Designing a minibinder for a Cro/CI family transcriptional regulator

The target, a Cro/CI family regulator from Halomonadaceae, possibly a single domain: MSGHLTLKEFVAKHNQYAVAEMMGVSQGAVSQMIRANRDIRVAPDQRMECGYRFYEIRPLGKNIKAA

The starting binder, 82 residues long: GLLSSDEYSLIIFINSLYGGEEKPDIEIILKDKNGNTLEHFEIPKELATPEVRARLRALLEDYSFSAESLEEEIERIVREAQ

Structure prediction before any mutation:
Amino acid sequence: MSGHLTLKEFVAKHNQYAVAEMMGVSQGAVSQMIRANRDIRVAPDQRMECGYRFYEIRPLGKNIKAA
Amino acid sequence: GLLSSDEYSLIIFINSLYGGEEKPDIEIILKDKNGNTLEHFEIPKELATPEVRARLRALLEDYSFSAESLEEEIERIVREAQ
């Protein structure tokens, strides 16, 4: 089990309001990111005032077809 | 046809792009499917104005761009904001 927590896991350990403040977005945005199942991860990072960096992993170069 | 491609991954640092009062350098990393870094785009925080951040957010939410055009689009946004 290596790697960083998912956004959903991180919210469960904290709370949605606190996480939204760390990320610099609204609570609604955090909720929407989770419901949309966006691949957002959380890593410790001393450069950030909140101590965490939030990042999204997106596939790119996708040939999109309605499946 | 392909339903999706895992050939590349785009790593978008959300605190950098959407962050509130703490605005570090903007970092966007393009990786291949094996995890090798292909491109590392950094925009110094001095150049990461609200306009630049807003335009980058709009670009990155538009999934129609290609990996090849990403650098050109980012450079254009930064250039036009100076």
């Amino acid at each position: 089990m290596s790697g960083h927590l998912t956004l959903k896991e991180f919210v469960a350990k904290h709370n949605q309001y606190a996480v939204a403040e760390m990320m610099g977005v609204s609570q609604g945005a955090v909720s929407q990111m989770i419901r949309a199942n966006r691949d957002i991860r959380v890593a410790p990072d001393q450069r950030m005032e909140c101590g965490y960096r939030f990042y999204e992993i997106r596939p790119l170069g996708k040939n999109i077809k309605a499946a | 046809g392909l339903l999706s491609s895992d050939e590349y991954s785009l790593i978008i640092f959300i605190n950098s792009l959407y962050g509130g009062e703490e605005k570090p350098d903007i970092e966007i990393i393009l990786k291949d499917k094996n995890g090798n870094t292909l491109e590392h785009f950094e925009i110094p925080k001095e150049l990461a104005t609200p306009e630049v951040r807003a335009r980058l957010r709009a670009l990155l939410e538009d999934y129609s761009f290609s990996a090849e055009s990403l650098e050109e689009e980012i450079e254009r946004i930064v250039r036009e904001a100076q």

The site centres on the target strand from Y52 to L60, with M22, M23, I40 and M48 nearby. The binder's first strand pairs with it through backbone hydrogen bonds, and the helix that follows lays I14 and N15 against target F54. All structures and binding outcomes here are computed predictions, not measurements. Mutations are always in the binder, and each variant is compared with the current lead, initially the starting design.

1. Would you estimate that L to W at position 10, N to I at 15 and E to I at 27 improve, impair or maintain binding? Result: They likely impair it, and no reliable complex emerges. Binder L10 pairs with the backbone of target R58. Isoleucine side chains cannot form hydrogen bonds, as N15 may in reaching the target backbone at Y52 and F54, or replace E27's salt bridges to target R47 and R53.

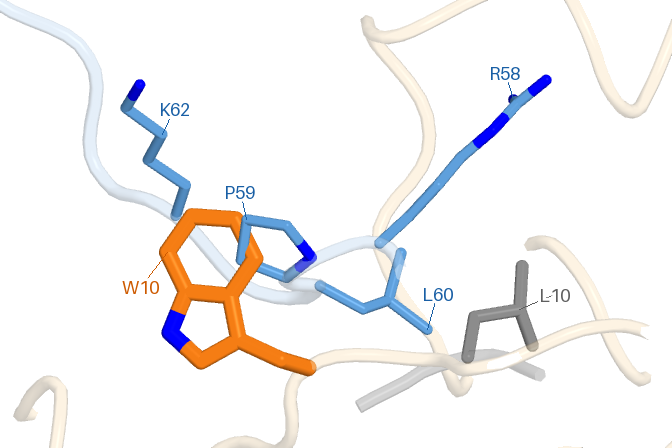
L to W at 10 near target R58 and L60, overlaid on the earlier pose, with the old side chain gray, the new orange and target residues blue. Dashes in these pictures mark polar contacts in a single prediction; a bond that most other predictions lack is treated as absent in the text.

2. Is the variant with Y to R at position 8, L to R at 10 and F to D at 13 a weaker or stronger partner? Result: Weaker, the prediction suggests, with its placement uncertain. Binder Y8 rests on target L60, and F13 on target R53 and Y55. Charges replace this nonpolar surface, and the new arginines may be repelled by target R58.

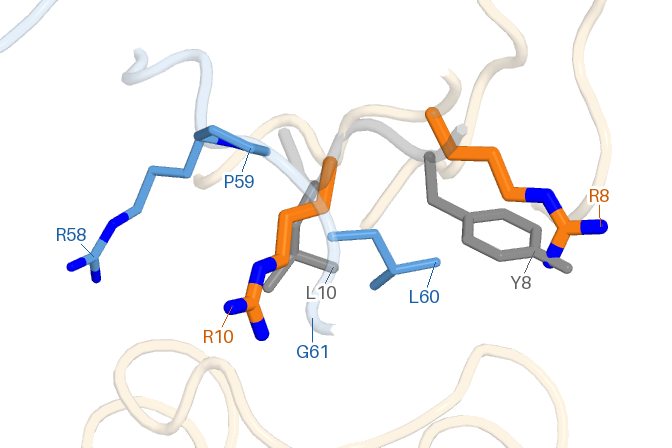
L to R at 10 and Y to R at 8, with target R58 to G61.

3. After L to Y at position 3, L to K at 10 and A to S at 67, does binding go down or up? Result: It is predicted to go down, without a dependable pose. Binder L3 and A67 only graze the target, so suspicion falls on lysine, another positive charge beside target R58.

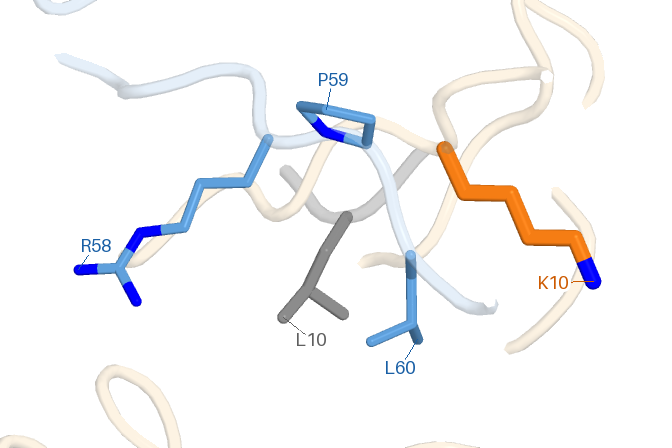
L to K at 10, overlaid on the earlier pose beside target R58, P59 and L60.

4. Are F to M at position 13, I to P at 14 and E to S at 22 favourable or unfavourable? Result: Unfavourable in the model, which cannot place the binder with confidence. Binder I14 packs against target M23, I40 and F54 and hydrogen-bonds to F54's backbone. Proline lacks a backbone NH and could disrupt that pairing, though F13's ring and E22's contacts with target M48 and E49 are also at stake.

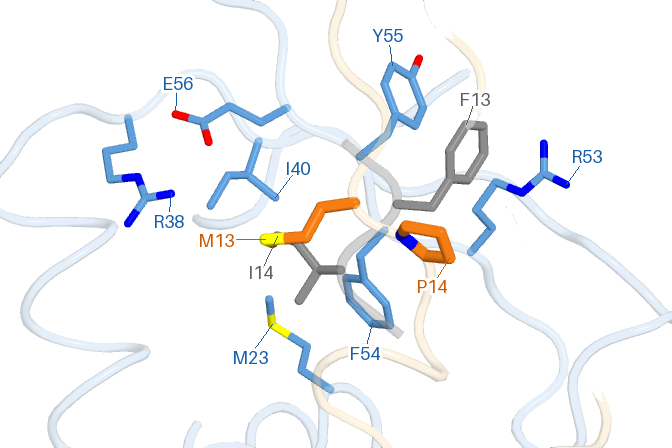
I to P at 14 and F to M at 13, with target M23, I40, F54 and Y55.

5. What happens to binding with Y to W at position 8, I to E at 14 and E to S at 22? Result: It likely goes down, and the pose is unresolved. Glutamate would put a charge into the hydrophobic patch around target F54, a plausible cost. The larger ring beside target L60 cannot be judged separately.

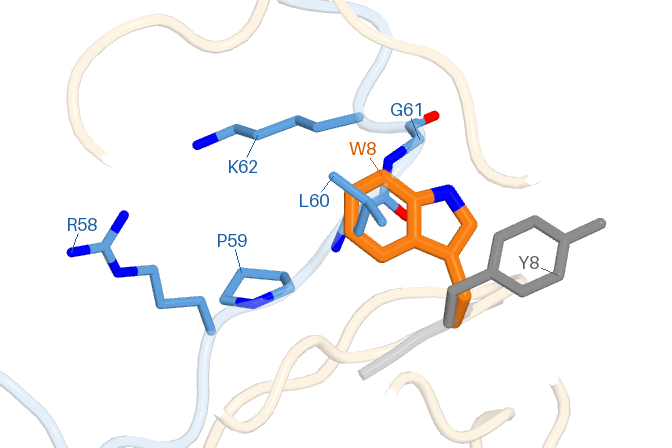
Y to W at 8, overlaid on the earlier pose near target P59 and L60.

6. What is the binding consequence of L to F at position 3 and N to Q at 15? Result: Improvement, and a large predicted one. Binder Q15 keeps asparagine's hydrogen bonds to the target backbone at Y52 and F54, adds one at M22 and packs against M23. Binder E61 also gains a salt bridge to target R58. Since F3 makes no lasting contact, glutamine's longer reach is the likelier cause. This variant becomes the current lead.

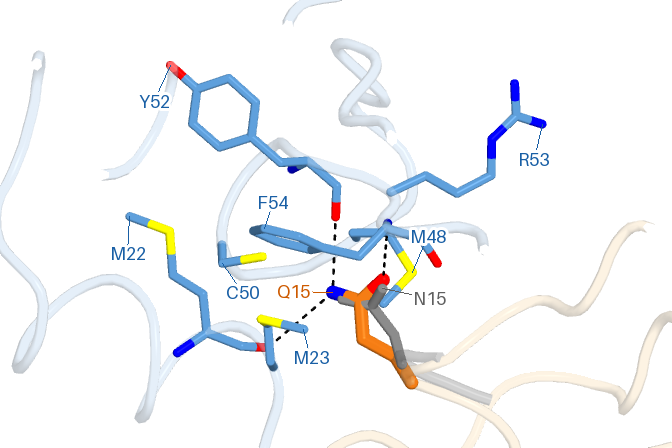
N to Q at 15, among target M22, M23, Y52 and F54.

7. Would you estimate that D to S at position 6, E to K at 51 and A to V at 67 improve, impair or maintain binding? Result: They likely maintain it. Binder S6 and V67 only brush target L60, much like their predecessors, and position 51 stays clear of the target. The lead is unchanged.

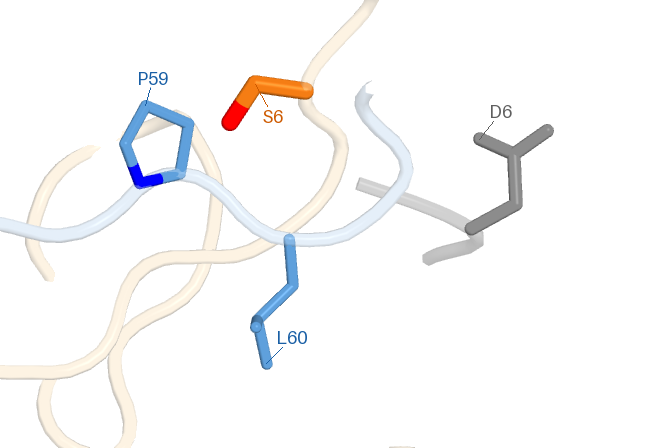
D to S at 6 near target P59 and L60, with the old binder overlaid on the new pose.

8. Is the variant with Y to M at position 8 and I to F at 14 a weaker or stronger partner? Result: Much weaker, by prediction. Binder M8 keeps the backbone bond to target L60 but loses tyrosine's packing there. F14 reaches target M23, V25 and M33, while binder E61 loses a salt bridge to target R38. Touching more of the hydrophobic patch does not guarantee a better fit.

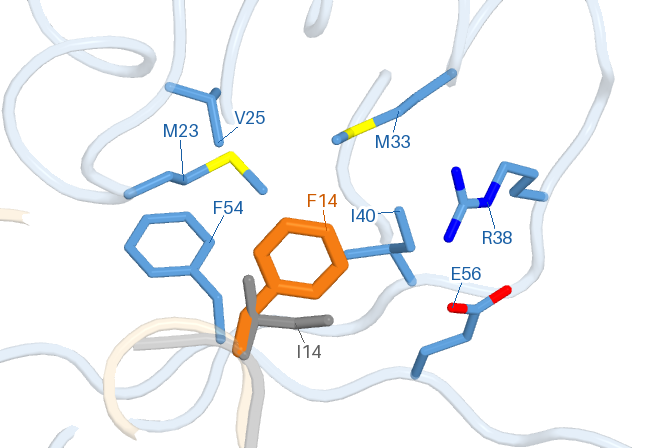
I to F at 14, with target M23, V25, M33 and F54.

9. After D to S at position 6, E to D at 61 and A to L at 81, does binding go down or up? Result: Neither; it stays about level in the model. Binder S6 settles against target P59, and the shorter D61 holds target R58 but not R38. Binder Q15 loses its bond to target M22, and L81 makes no stable contact. Gains and losses may cancel, and the lead stays.

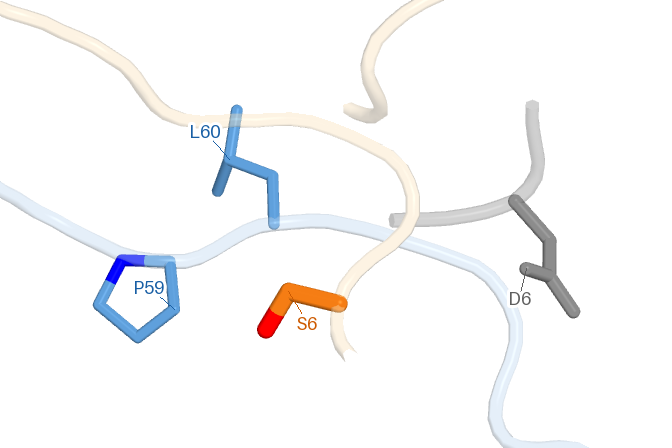
D to S at 6 beside target P59 and L60, with the old binder overlaid on the new pose.

10. Are F to E at position 13 and E to T at 61 favourable or unfavourable? Result: Strongly unfavourable, the prediction says, and no credible pose remains. The variant removes both the ring lying on target M48 and R53 and the charge that pairs with target R38 and R58. Either loss could matter.

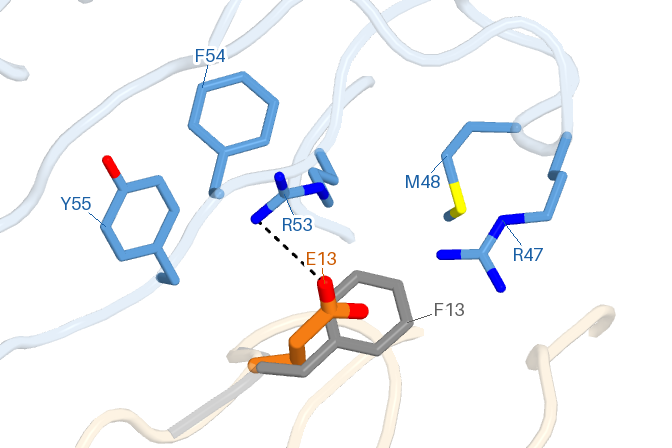
F to E at 13, near target M48, R53 and Y55.

11. What happens to binding with P to E at position 24, E to D at 61 and A to V at 67? Result: It likely goes up. Binder E24 keeps proline's packing on target M48 and adds a salt bridge to R53, while D61 retains only target R58. Binder I14 gains contact with target I40, and Y18 trades packing on target V25 for a hydrogen bond to R58. D61 and V67 have each appeared in level variants, which points to E24 without proving it. This is the new lead.

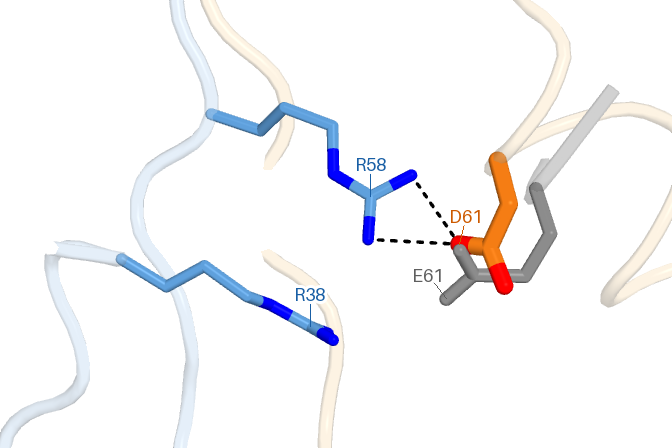
E to D at 61, with target R38 and R58.

12. What is the binding consequence of G to S at position 1 and F to S at 13? Result: Decline, as modelled. Binder F13 covers target R53 and Y55, whereas serine only skims F54 and Y55. Binder Y63 also slips off target R58. G1 is marginal to the interface, so the missing ring is the probable cause.

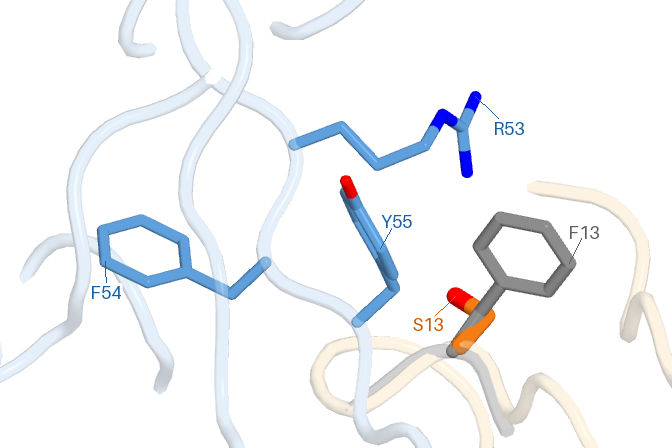
F to S at 13, against target R53, F54 and Y55.

13. Would you estimate that Q to N at position 15, Y to F at 18 and F to P at 65 improve, impair or maintain binding? Result: They likely impair it severely, leaving no trustworthy pose. Asparagine shortens the reach toward target M22, phenylalanine lacks Y18's hydroxyl for bonding to target R58, and proline removes a ring from target L60. Their separate effects are unknown.

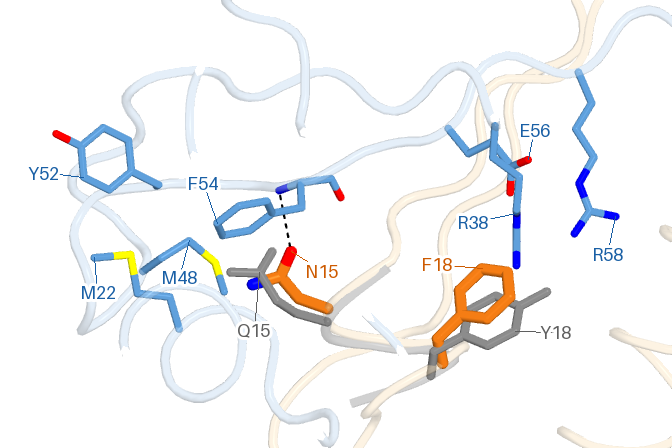
Q to N at 15 and Y to F at 18, with target M22, Y52, F54 and R58.

14. Is the variant with I to M at position 12 and Q to K at 15 a weaker or stronger partner? Result: Far weaker, it appears, with no settled pose predicted. Binder I12 pairs with target E56 and packs on R58, and unbranched methionine may support the strand less well. Lysine cannot both donate and accept hydrogen bonds as Q15's amide can.

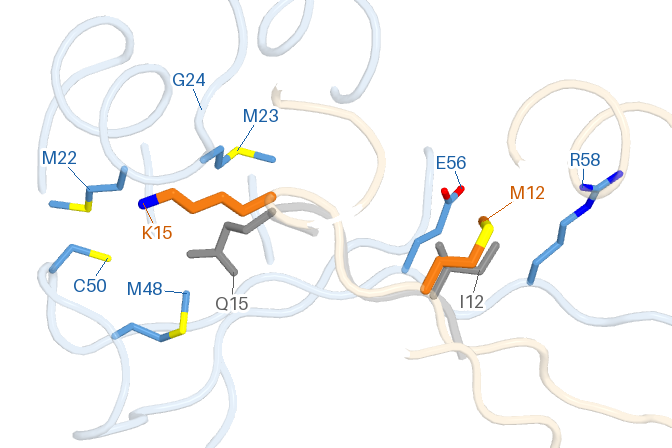
Q to K at 15 and I to M at 12, near target M22, M23, E56 and R58.

15. After S to W at position 9 and Y to W at 63, does binding go down or up? Result: It is predicted to fall sharply. Binder W9 packs on target I57 and P59, which serine only grazes, and V67 closes on target L60. However, W63 gives up tyrosine's packing on target R58 and N63, and binder E24 loses its salt bridge to target R53. The added bulk may shift the binder.

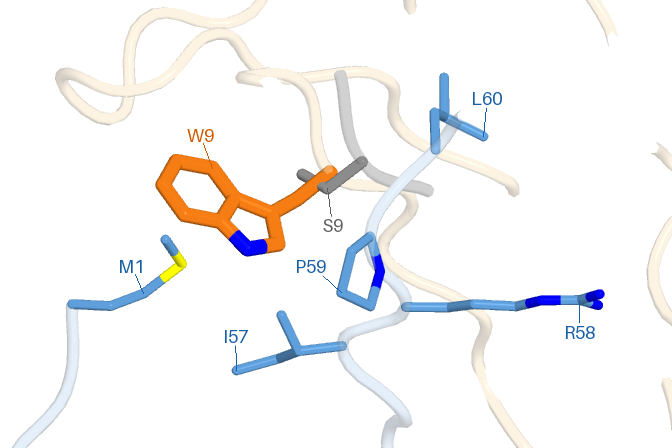
S to W at 9, with target I57 to L60.

16. Are F to L at position 3, D to S at 6 and G to K at 20 favourable or unfavourable? Result: Favourable, according to the model. Binder K20 keeps glycine's backbone bond to target G24 and adds packing there. S6 rests on target P59, L3 stays out of contact, and binder Y63 leaves target R58. S6 has appeared in level variants, so K20 is a plausible but unconfirmed contributor. This variant takes the lead.

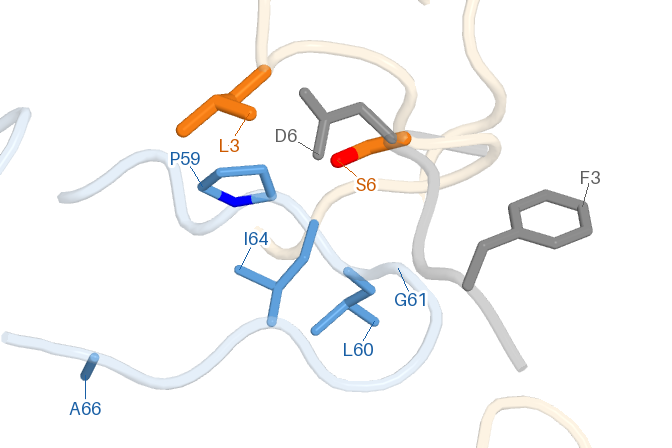
D to S at 6 and F to L at 3, near target P59, L60 and G61.

17. What happens to binding with F to W at position 13, Q to R at 15 and F to E at 65? Result: It likely drops steeply. Binder W13 preserves the packing on target R53 and Y55, but R15 keeps only target M22 and M23, losing the backbone bonds to Y52 and F54. E65 scarcely meets target L60, and binder E24's salt bridge to target R53 disappears. Arginine seems a poor substitute for the amide, though it is not tested alone.

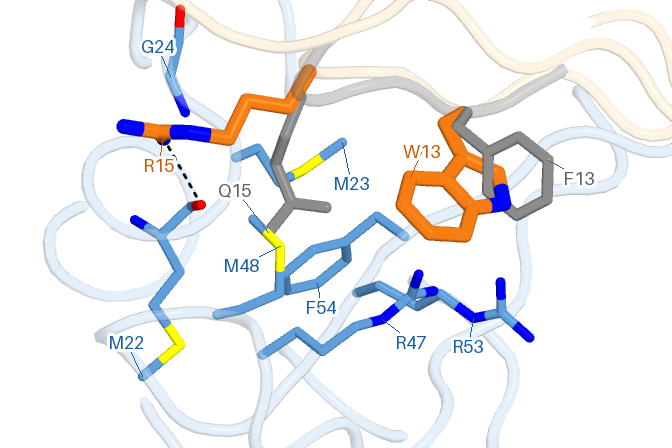
Q to R at 15 and F to W at 13, with target M22, M23, R53 and F54.

The best design overall is variant 16, which has a confidently modelled interface and is predicted to bind far better than the start. It carries S6, Q15, K20, E24, D61 and V67, with position 3 back to leucine.

Its sequence: GLLSSSEYSLIIFIQSLYGKEEKEDIEIILKDKNGNTLEHFEIPKELATPEVRARLRALLDDYSFSVESLEEEIERIVREAQ

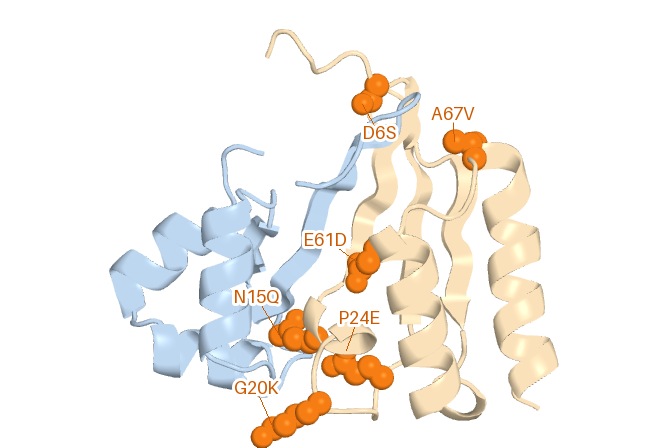
The whole final complex, target pale blue and binder pale orange, with side chains that differ from the start as orange spheres.

What does this target want from a binder? The predictions favor a strand whose Y8, L10 and I12, followed by I14, pair with the backbone of target L60, R58, E56 and F54. They favor aromatic rings at binder positions 8 and 65 against target L60, phenylalanine at 13 over target R53 and Y55, and isoleucine at 14 in the hydrophobic patch. Glutamine at 15 suits the target backbone at M22, Y52 and F54. Around this core, the preferred design has acids at 24 and 61 facing target R53 and R58, tyrosine at 18 bonding to target R58, and lysine at 20 against target G24.

The predictions disfavor variants with charges at binder positions 8, 10 and 13 to 15, proline at 14 or 65, or added bulk at 9, 10, 14 and 63. Because every variant combines mutations, these preferences for individual positions remain inferences.